# Reading a Binding Site on TusB, One Mutant at a Time

The target is TusB, a subunit of a sulfurtransferase complex, from Methylococcales; the chain shown may be only one domain of it. TusB belongs to the sulfur relay that helps bacteria modify certain tRNAs.

Target sequence: MLHIVSKVPLTTRLFDRLGTNENDSVIITGDAVITVMREGEWANYWAVVVTQMTVNVLSVDLAIRGLVESDLVSGLKLVDYSGFVDLTVVHPVMHSWH

The site combines helices and loops. Helix residues F15, L18, A47, V48 and V49 offer greasy surface, with polar N44, Y45 and Q52 close by. A loop carries R38, E39, G40 and E41, so positive and negative charges sit side by side. E69, S70, D71 and S74 add a further acidic and polar patch.

The binder is an antibody Fv with a heavy chain (HC) and a light chain (LC), each numbered sequentially from its first residue.

Starting design: VH: EVQLVQSGPELKKPGASVKVSCKASGYTFTKYDMNWVRQAPGQGLEWMGWINTNKGKPTYADDFKGRFVFSLDTSVSTAYLQISSLKAEDTAVYYCERADFTDNWGQGTLVTVSS VL: DIQVTQSPSSLSASVGDRVTITCITSTDDGWPLNWYQQKPGKVPKLLISGFFTLQPGVPSRFSGSGSGTDFTLTISSLQPEDVATYYCLQLKGTTQTFGQGTKVEIK

In silico complex, binder last:
Amino acid sequence: MLHIVSKVPLTTRLFDRLGTNENDSVIITGDAVITVMREGEWANYWAVVVTQMTVNVLSVDLAIRGLVESDLVSGLKLVDYSGFVDLTVVHPVMHSWH
Amino acid sequence: EVQLVQSGPELKKPGASVKVSCKASGYTFTKYDMNWVRQAPGQGLEWMGWINTNKGKPTYADDFKGRFVFSLDTSVSTAYLQISSLKAEDTAVYYCERADFTDNWGQGTLVTVSS
Amino acid sequence: DIQVTQSPSSLSASVGDRVTITCITSTDDGWPLNWYQQKPGKVPKLLISGFFTLQPGVPSRFSGSGSGTDFTLTISSLQPEDVATYYCLQLKGTTQTFGQGTKVEIK
């Protein structure tokens, strides 16, 4: 399953539902990219999630918000639009978190 | 291979200062933040806070706002804990830990404060 | 603000016994909570991370469970090498809070 996280604010329900299924992945887009900042209120949550599953972040959404990789939690995978499309091909079942 | 090597044990008198070092190797130092954890003899673990190793910005747990200072020297991939105005209750082992939850701890530094 | 109450403070059990250790958090965040093992004179070792994920090299007799404010570490069949102090760690925002620890001994 591909979890698409695009809106703020997040809730702990998101993290309760991020499963440990070996085929699951996360992609973070839109305003939600601000939640992966190293000093943000969600930093510890994402830091644990990246040890357990692939967490992708859309690079264009970081760039337009002035964020660079050194601002972010470690272990994230930065992807462009082609990487996002590839994720939608690999994961035919998707869940959007709005 | 990720390693965190801490400075050796310290024996200090009350009122002195101490600076514990934690030298990192085997990874890009500025990509991973650093936790500091205290353990008094026979007691539990206490999270003291962390430092952003890229910006040098520390965050302290409430009980460690004051005499405890985190700092860095990124040119030698080293994090520091400085404790000023040492008290007997500062006697403890101080650990550094890479703040990514991949189980990378320093060996600990015993600081003993006695008159 | 954030408090983590770990129980029991110590326990003594026989080899092969099922052992449970409980952490109760003061906030109903439900997640994440890590479990550490510390053997005498050793650095802490991460056993179980936030989604009850067993770390590499940790025996399958260790498991984590829980939800809401109540979390449990279980050792299904206690072994002599499991003599240690166990800590939970609650992660919230930019802060971390250890439980007080549980010392496990063999009778």

At the start, HC mostly faces the charged loop and the polar patch, while LC mostly covers the helices. Every structure and verdict below is a model's computed opinion of the interface; none was measured in a laboratory. Each mutant is compared with the current lead, which at first is the starting design.

## HC D33S with LC T94D

D33 sits in CDR-H1 and T94 in CDR-L3. What happens when HC loses an acid and LC gains one?

The mutant is predicted to destabilize the complex strongly, so the current lead stays. D33 forms a salt bridge with target R38, while T94 only brushes E39, G40 and N44. With both mutations, the model no longer settles on a binding arrangement. Serine has no charge to pair with R38, a likely part of the problem, though the two mutations can't be separated.

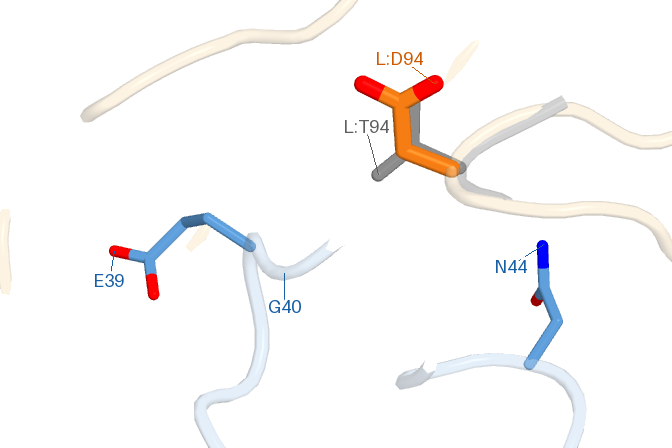
Close-up of LC T94D with target residues E39, G40 and N44; the old side chain is gray, the new one orange and the target blue. The close-ups each come from a single predicted structure, whose polar contacts are dashed; a bond that most other predictions lack is treated as absent in the text.

## HC K31R and D33T with LC G50N

Two CDR-H1 residues change, along with a glycine in CDR-L2. Can threonine serve at position 33, beside an arginine at 31?

This combination is predicted to be very harmful, and the lead is unchanged. K31 gives a backbone H-bond to target S74, D33 holds R38 by a salt bridge, and G50 lightly touches V48 and Q52. None of these contacts can be placed reliably in the mutant. Threonine, like serine, is uncharged, which probably costs the pairing with R38; the shares of K31R and G50N are unknown.

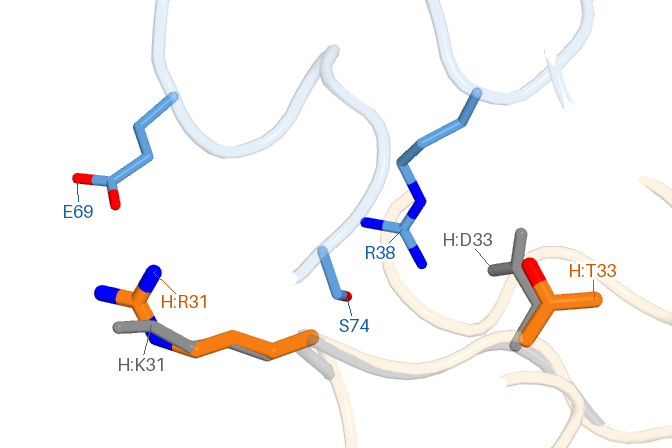
HC K31R and D33T, laid onto the earlier design's pose, with target residues R38, E69 and S74.

## HC T102D with LC S49E

T102 is in CDR-H3, and S49 is a framework residue next to CDR-L2. How does the site receive two new acids?

The complex is predicted to be strongly destabilized, and the lead stands. T102 grazes target T51, and S49 makes an H-bond to Q52. The mutant yields no dependable view of either replacement. One plausible reason is that both acids bring negative charge to places where the recorded partners are neutral.

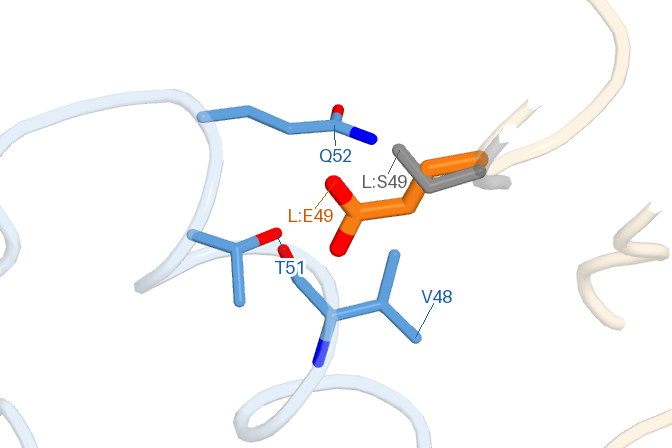
LC S49E, laid onto the earlier design's pose, with target residues V48, T51 and Q52.

## LC F51Y with LC G93L

F51 belongs to CDR-L2 and G93 to CDR-L3. What follows from adding a hydroxyl to one and a bulky side chain to the other?

Together they are predicted to be severely harmful, so neither is carried forward. F51 packs against target L18, V49 and Q52, and G93 offers a backbone H-bond to N44. The model loses confidence in the whole arrangement. Leucine may crowd a spot where glycine lets the backbone come close, but F51Y could share the blame.

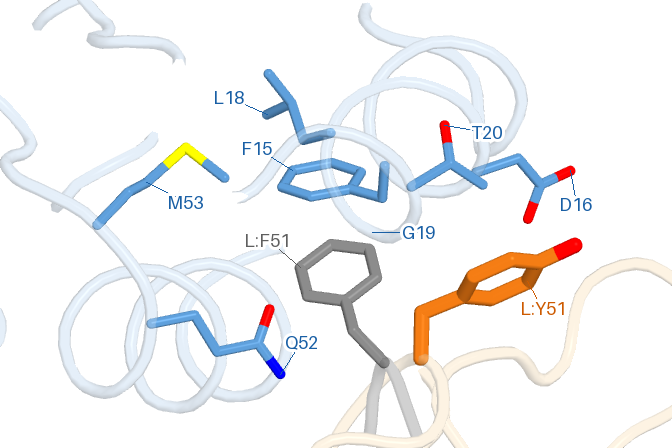
Close-up of LC F51Y with target residues F15, D16, L18, G19, T20, Q52 and M53.

## HC Y32V with HC N54Y

Here one tyrosine leaves CDR-H1 and another arrives in CDR-H2. Does the exchange pay?

The mutant is predicted to stabilize the complex, and it becomes the current lead. Y32 packs on target S74, whereas V32 only skims R38 and S74. N54 makes slight contact with R38 and S70, whereas Y54 packs firmly on S70. The K31 backbone H-bond to S74 and the packing of LC W31 on V48 both disappear. Tyrosine's larger surface at position 54 may outweigh these losses, though the pair was tested only together.

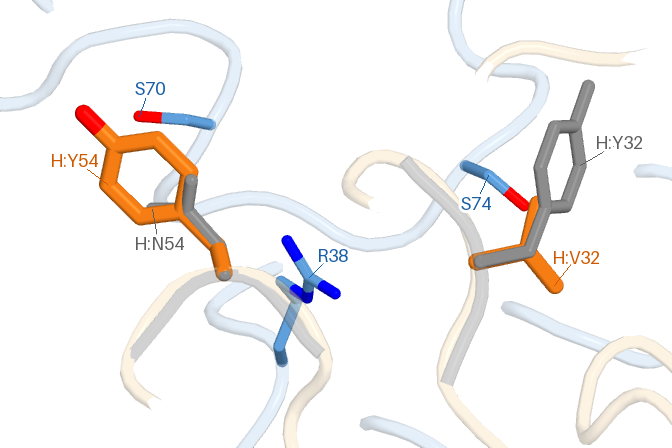
Close-up of HC N54Y and Y32V with target residues R38, S70 and S74.

## LC D29E, G50R and F51L

D29 lies in CDR-L1; G50 and F51 are neighbours in CDR-L2. How much do a longer acid, a new positive charge and a lost ring matter?

The trio is predicted to be harmless, with no clear change either way, and the lead is kept as it was. D29 lightly touches target T12 and Y45, and E29 gains a backbone H-bond to T12. R50 finds no lasting partner. F51 packs on F15, G19, V48, V49 and Q52, yet L51 holds none of them steadily. That loss would suggest a penalty, and the contacts don't explain why none appears.

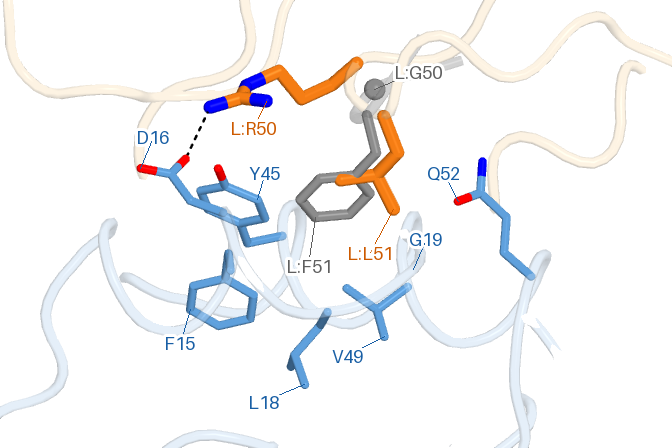
Close-up of LC G50R and F51L with target residues F15, D16, L18, G19, Y45, V49 and Q52.

## HC W50Y with HC K57H

Both positions are in CDR-H2, near target E39. What if the tryptophan becomes tyrosine and the lysine becomes histidine?

This mutant is predicted to be helpful and takes over as the current lead. W50 packs on E39, while Y50 makes only glancing contact with R38 and E39. K57 has a salt bridge with E39; H57 replaces it with an H-bond and packing on the same residue. Histidine's flat, polar ring can offer both kinds of contact, which may help, although W50Y came along with it.

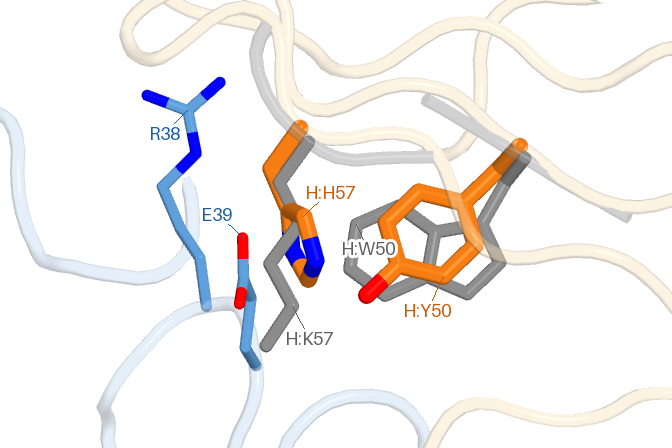
Close-up of HC W50Y and K57H with target residues R38 and E39.

## HC Y50Q with LC F51V

One aromatic ring goes from each chain. Does the complex miss them?

Little changes: the mutant is predicted to be harmless but no improvement, so the lead remains. Y50 has only light contact with target R38 and E39, and Q50 has nothing lasting. F51 packs on V49 and Q52, and V51 loses that packing. LC W31 now packs on V48, which may partly compensate.

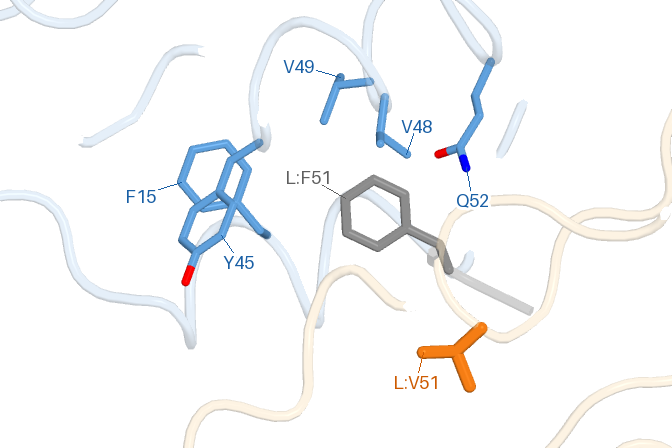
Close-up of LC F51V with target residues F15, Y45, V48, V49 and Q52.

## HC V32D with LC G93N

A CDR-H1 valine becomes an acid, and the CDR-L3 glycine gains a polar side chain. Are new polar groups welcome?

The pair is predicted to destabilize the complex strongly, and the lead is retained. Yet D32 gains an H-bond to target S74, where V32 had only light contact. N93 keeps the backbone H-bond to N44 and adds packing on E41. The one recorded loss is LC T53's packing on Q52. These contacts don't account for so large a drop.

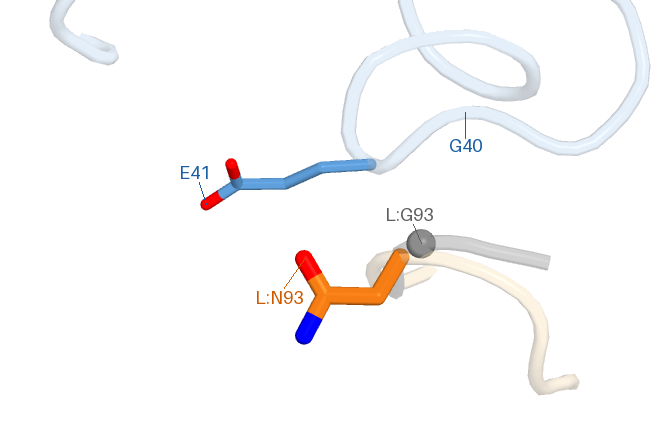
Close-up of LC G93N with target residues G40 and E41.

## HC D33G with HC F101Y

D33 becomes glycine, and F101, at the heart of CDR-H3, gains a hydroxyl. Can the heavy chain still hold on?

A large destabilization is predicted, and the lead does not move. D33 makes the salt bridge with target R38, and F101 packs on A47 and V48. In the mutant, the model cannot commit to either contact. Glycine has no side chain to carry a charge, which probably matters; the effect of F101Y is hidden behind it.

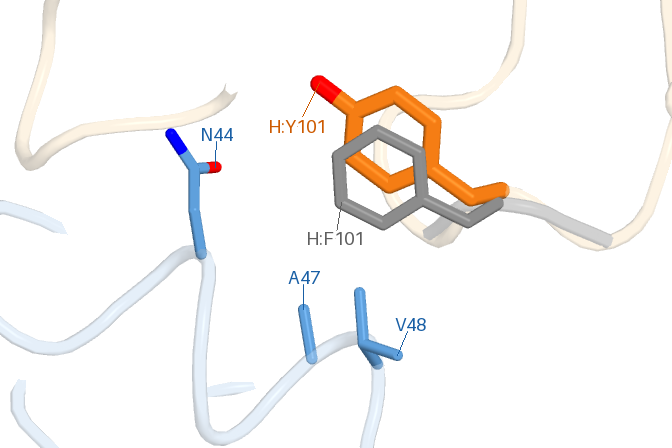
HC F101Y, laid onto the earlier design's pose, with target residues N44, A47 and V48.

## HC D100N with LC S49Y

A CDR-H3 acid is neutralized while the small framework serine becomes a tyrosine. Is there room, and is the charge needed?

The mutant is predicted to be very harmful, so the lead persists. D100 touches target A47, T51 and S74 lightly, and N100 holds none of them. S49 merely grazes Q52 in this lead, whereas Y49 gains an H-bond to T51. Meanwhile F51 stops packing on V49 and Q52, and T53 stops packing on Q52. The much larger tyrosine may push these LC neighbours aside.

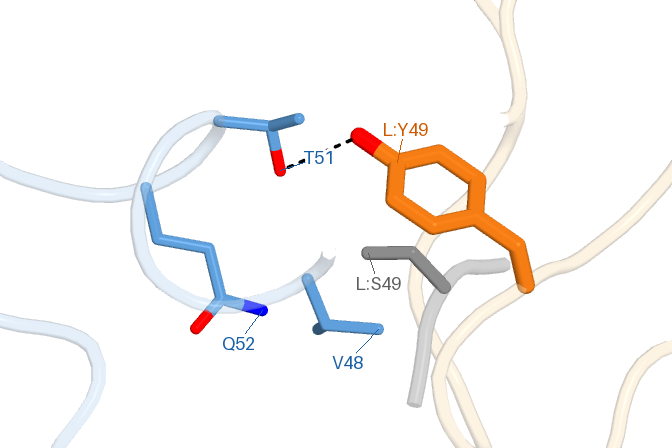
Close-up of LC S49Y with target residues V48, T51 and Q52.

## HC V32W with HC N52Y

Two modest side chains, in CDR-H1 and CDR-H2, become large aromatic ones. Does the extra surface find a use?

The model expects serious harm, predicting a strongly destabilized complex, and the lead is unaltered. V32 lightly touches target R38 and S74, and N52 makes an H-bond to E39. No trustworthy placement survives the change. Excess bulk is a reasonable suspicion, but nothing shows which ring is at fault.

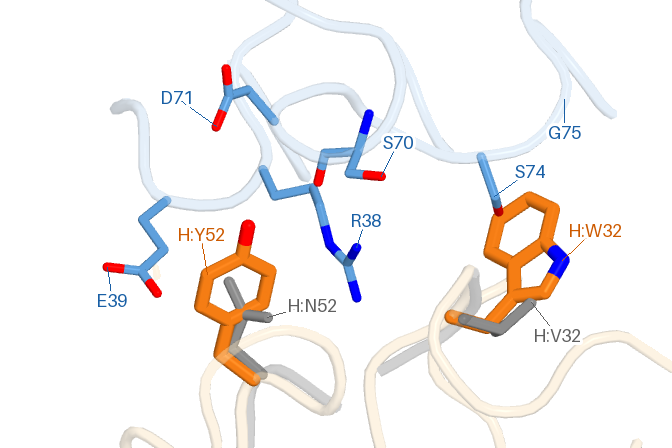
HC N52Y and V32W, laid onto the earlier design's pose, with target residues R38, E39, S70, D71, S74 and G75.

## HC Y50K with LC G30T and T95R

CDR-H2 and CDR-L3 each gain a positive charge, and CDR-L1 swaps glycine for threonine. Where does that leave the interface?

The three mutations together are predicted to stabilize the complex, and this mutant becomes the current lead. K50 only brushes target R38, and position 30 has no lasting contact before or after. R95 keeps the backbone H-bond to N44 that T95 made. Elsewhere, HC N52 gains an H-bond to R38, and LC G93 gains a backbone-to-backbone H-bond with N44. These gains fit the result, but how the mutations bring them about is unclear.

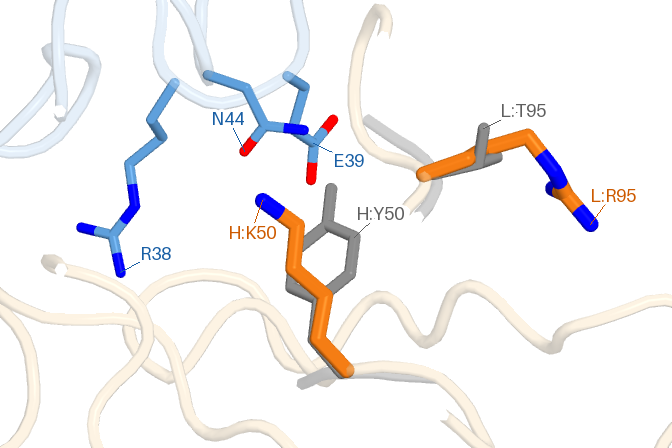
Close-up of LC T95R and HC Y50K with target residues R38, E39 and N44.

## HC K31L with HC N52G

A charged side chain turns greasy, and a polar one vanishes. Can the rest of HC cover for them?

The pair is predicted to be strongly harmful, leaving the lead in place. In this lead K31 forms a salt bridge with target E69, while L31 packs on E69 and S70 and gives a backbone H-bond to R38. N52 has H-bonds to R38 and E39 and packs on E39; G52 scarcely reaches E39. D33 gains packing on R38, but LC G93 loses its backbone H-bond with E41. Leucine cannot answer E69's charge, and glycine has no side chain for H-bonds, so both may contribute.

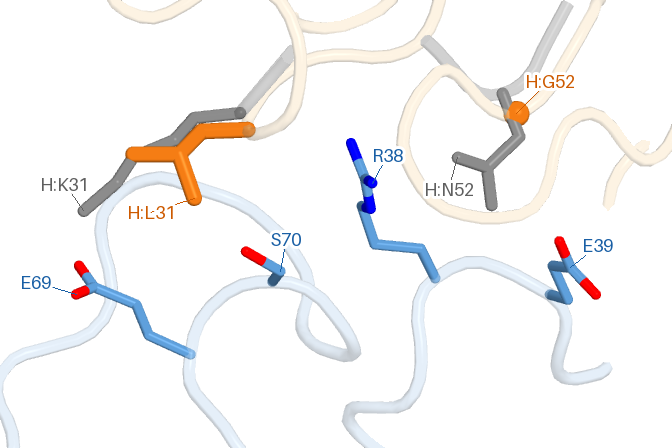
Close-up of HC K31L and N52G with target residues R38, E39, E69 and S70.

## HC D33W with HC F101Y

Position 33 now receives a large aromatic ring, again beside F101Y. Can size stand in for charge?

The prediction is strong destabilization, and the lead holds. D33 has its salt bridge with target R38, and F101 packs on N44, A47 and V48. The mutant gives no reliable arrangement for either. Tryptophan is big but uncharged, so it probably cannot replace the acid; F101Y remains unresolved.

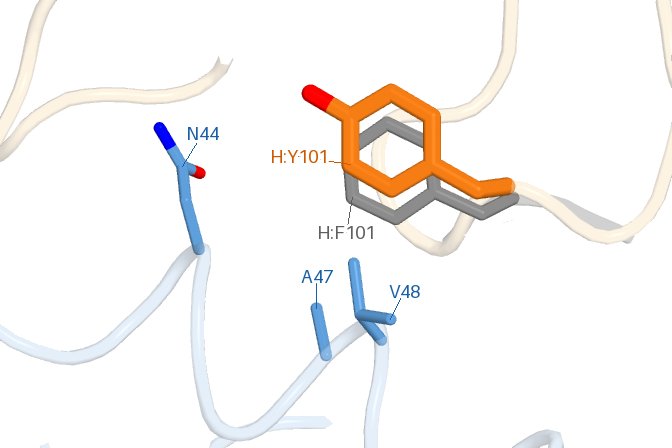
Close-up of HC F101Y with target residues N44, A47 and V48.

## HC F101L with LC G50Y

F101 keeps its greasy character but loses its ring, while G50 gains one. Is that a fair trade?

The mutant is predicted to be harmful, by a plain margin, and the lead stays. L101 still packs on target A47 and V48 but drops N44. Y50 packs on F15 and V48 and makes an H-bond to D16, where G50 had only light contacts. Against that, W31 loses F15, and G93 loses its backbone H-bonds with E41 and N44. Bulk at position 50 may disturb nearby LC contacts, though F101L may also contribute.

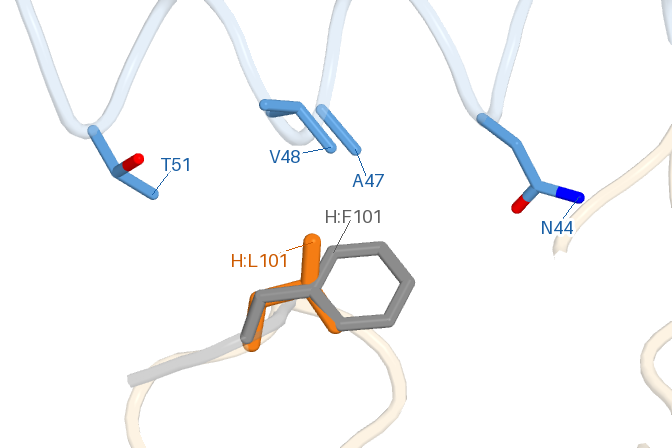
Close-up of HC F101L with target residues N44, A47, V48 and T51.

## HC D100E with LC T94V

The CDR-H3 acid grows longer, and a CDR-L3 threonine turns greasy. Do such small steps register?

They do: the pair is predicted to destabilize the complex, plainly rather than drastically, and the lead is not replaced. E100 gains an H-bond to target S74 and packs on it, where D100 had light contacts. T94 packs on E39, while V94 just skims the loop. F51 gains packing on V48, and L91 a backbone H-bond to N44. However, G93 loses its backbone H-bonds with E41 and N44, and R95 loses its own to N44. This weakened CDR-L3 backbone network may outweigh the gains.

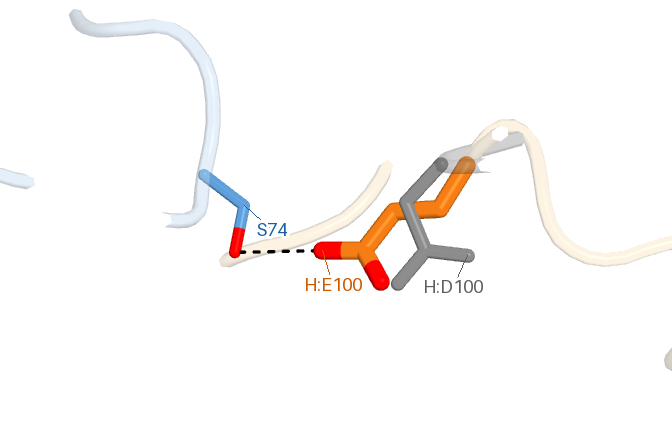
Close-up of HC D100E with target residue S74.

## The overall best design

The overall best is the mutant that brought in HC Y50K, LC G30T and LC T95R, on top of HC Y32V, N54Y, W50Y and K57H. It is predicted to be far better than the starting design, with a confidently modelled interface.

Final design: VH: EVQLVQSGPELKKPGASVKVSCKASGYTFTKVDMNWVRQAPGQGLEWMGKINTYKGHPTYADDFKGRFVFSLDTSVSTAYLQISSLKAEDTAVYYCERADFTDNWGQGTLVTVSS VL: DIQVTQSPSSLSASVGDRVTITCITSTDDTWPLNWYQQKPGKVPKLLISGFFTLQPGVPSRFSGSGSGTDFTLTISSLQPEDVATYYCLQLKGTRQTFGQGTKVEIK

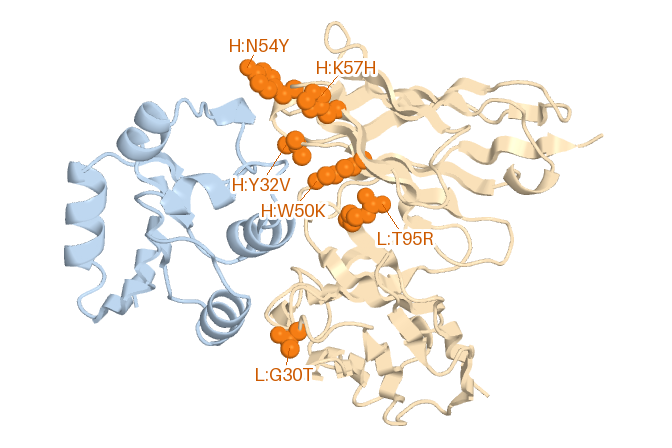
The whole final complex, with the target pale blue, the binder pale orange, and the side chains that differ from the start shown as orange spheres.

## What this target wants from a binder

The predictions favor a heavy chain that matches the target's charges. HC 33 should be an acid facing R38: serine, threonine, glycine and tryptophan all appear in strongly harmful mutants, though always with companions. HC 31 suits lysine, which pairs with E69 in the final design. HC 52 wants a modest polar side chain such as asparagine, able to reach R38 and E39; glycine and tyrosine both fared badly in pairs. HC 57 needs a polar partner for E39, and histidine is in the best design. At HC 54, tyrosine covers S70.

Against the helix, HC 101 favors phenylalanine over A47 and V48. Tyrosine was tried only alongside a lost D33, and leucine only with LC G50Y, so the preference is tentative.

On the light chain, glycine at 93 and a small serine at 49 look worth keeping, since every replacement tried there came in a strongly harmful mutant. G93 and R95 hold N44 through their backbones, so their surroundings need care. LC 51 tolerates leucine or valine in the predictions, and HC 50 accepts several quite different side chains.

The main things to avoid are losing the acid at HC 33, adding bulk at HC 32 or HC 52, and placing new acids at HC 32, HC 102, LC 49 or LC 94. Most of these warnings come from combined mutations, so testing each one singly would be the natural next step. A new contact is also no guarantee: several mutants gain H-bonds and are still predicted to be worse.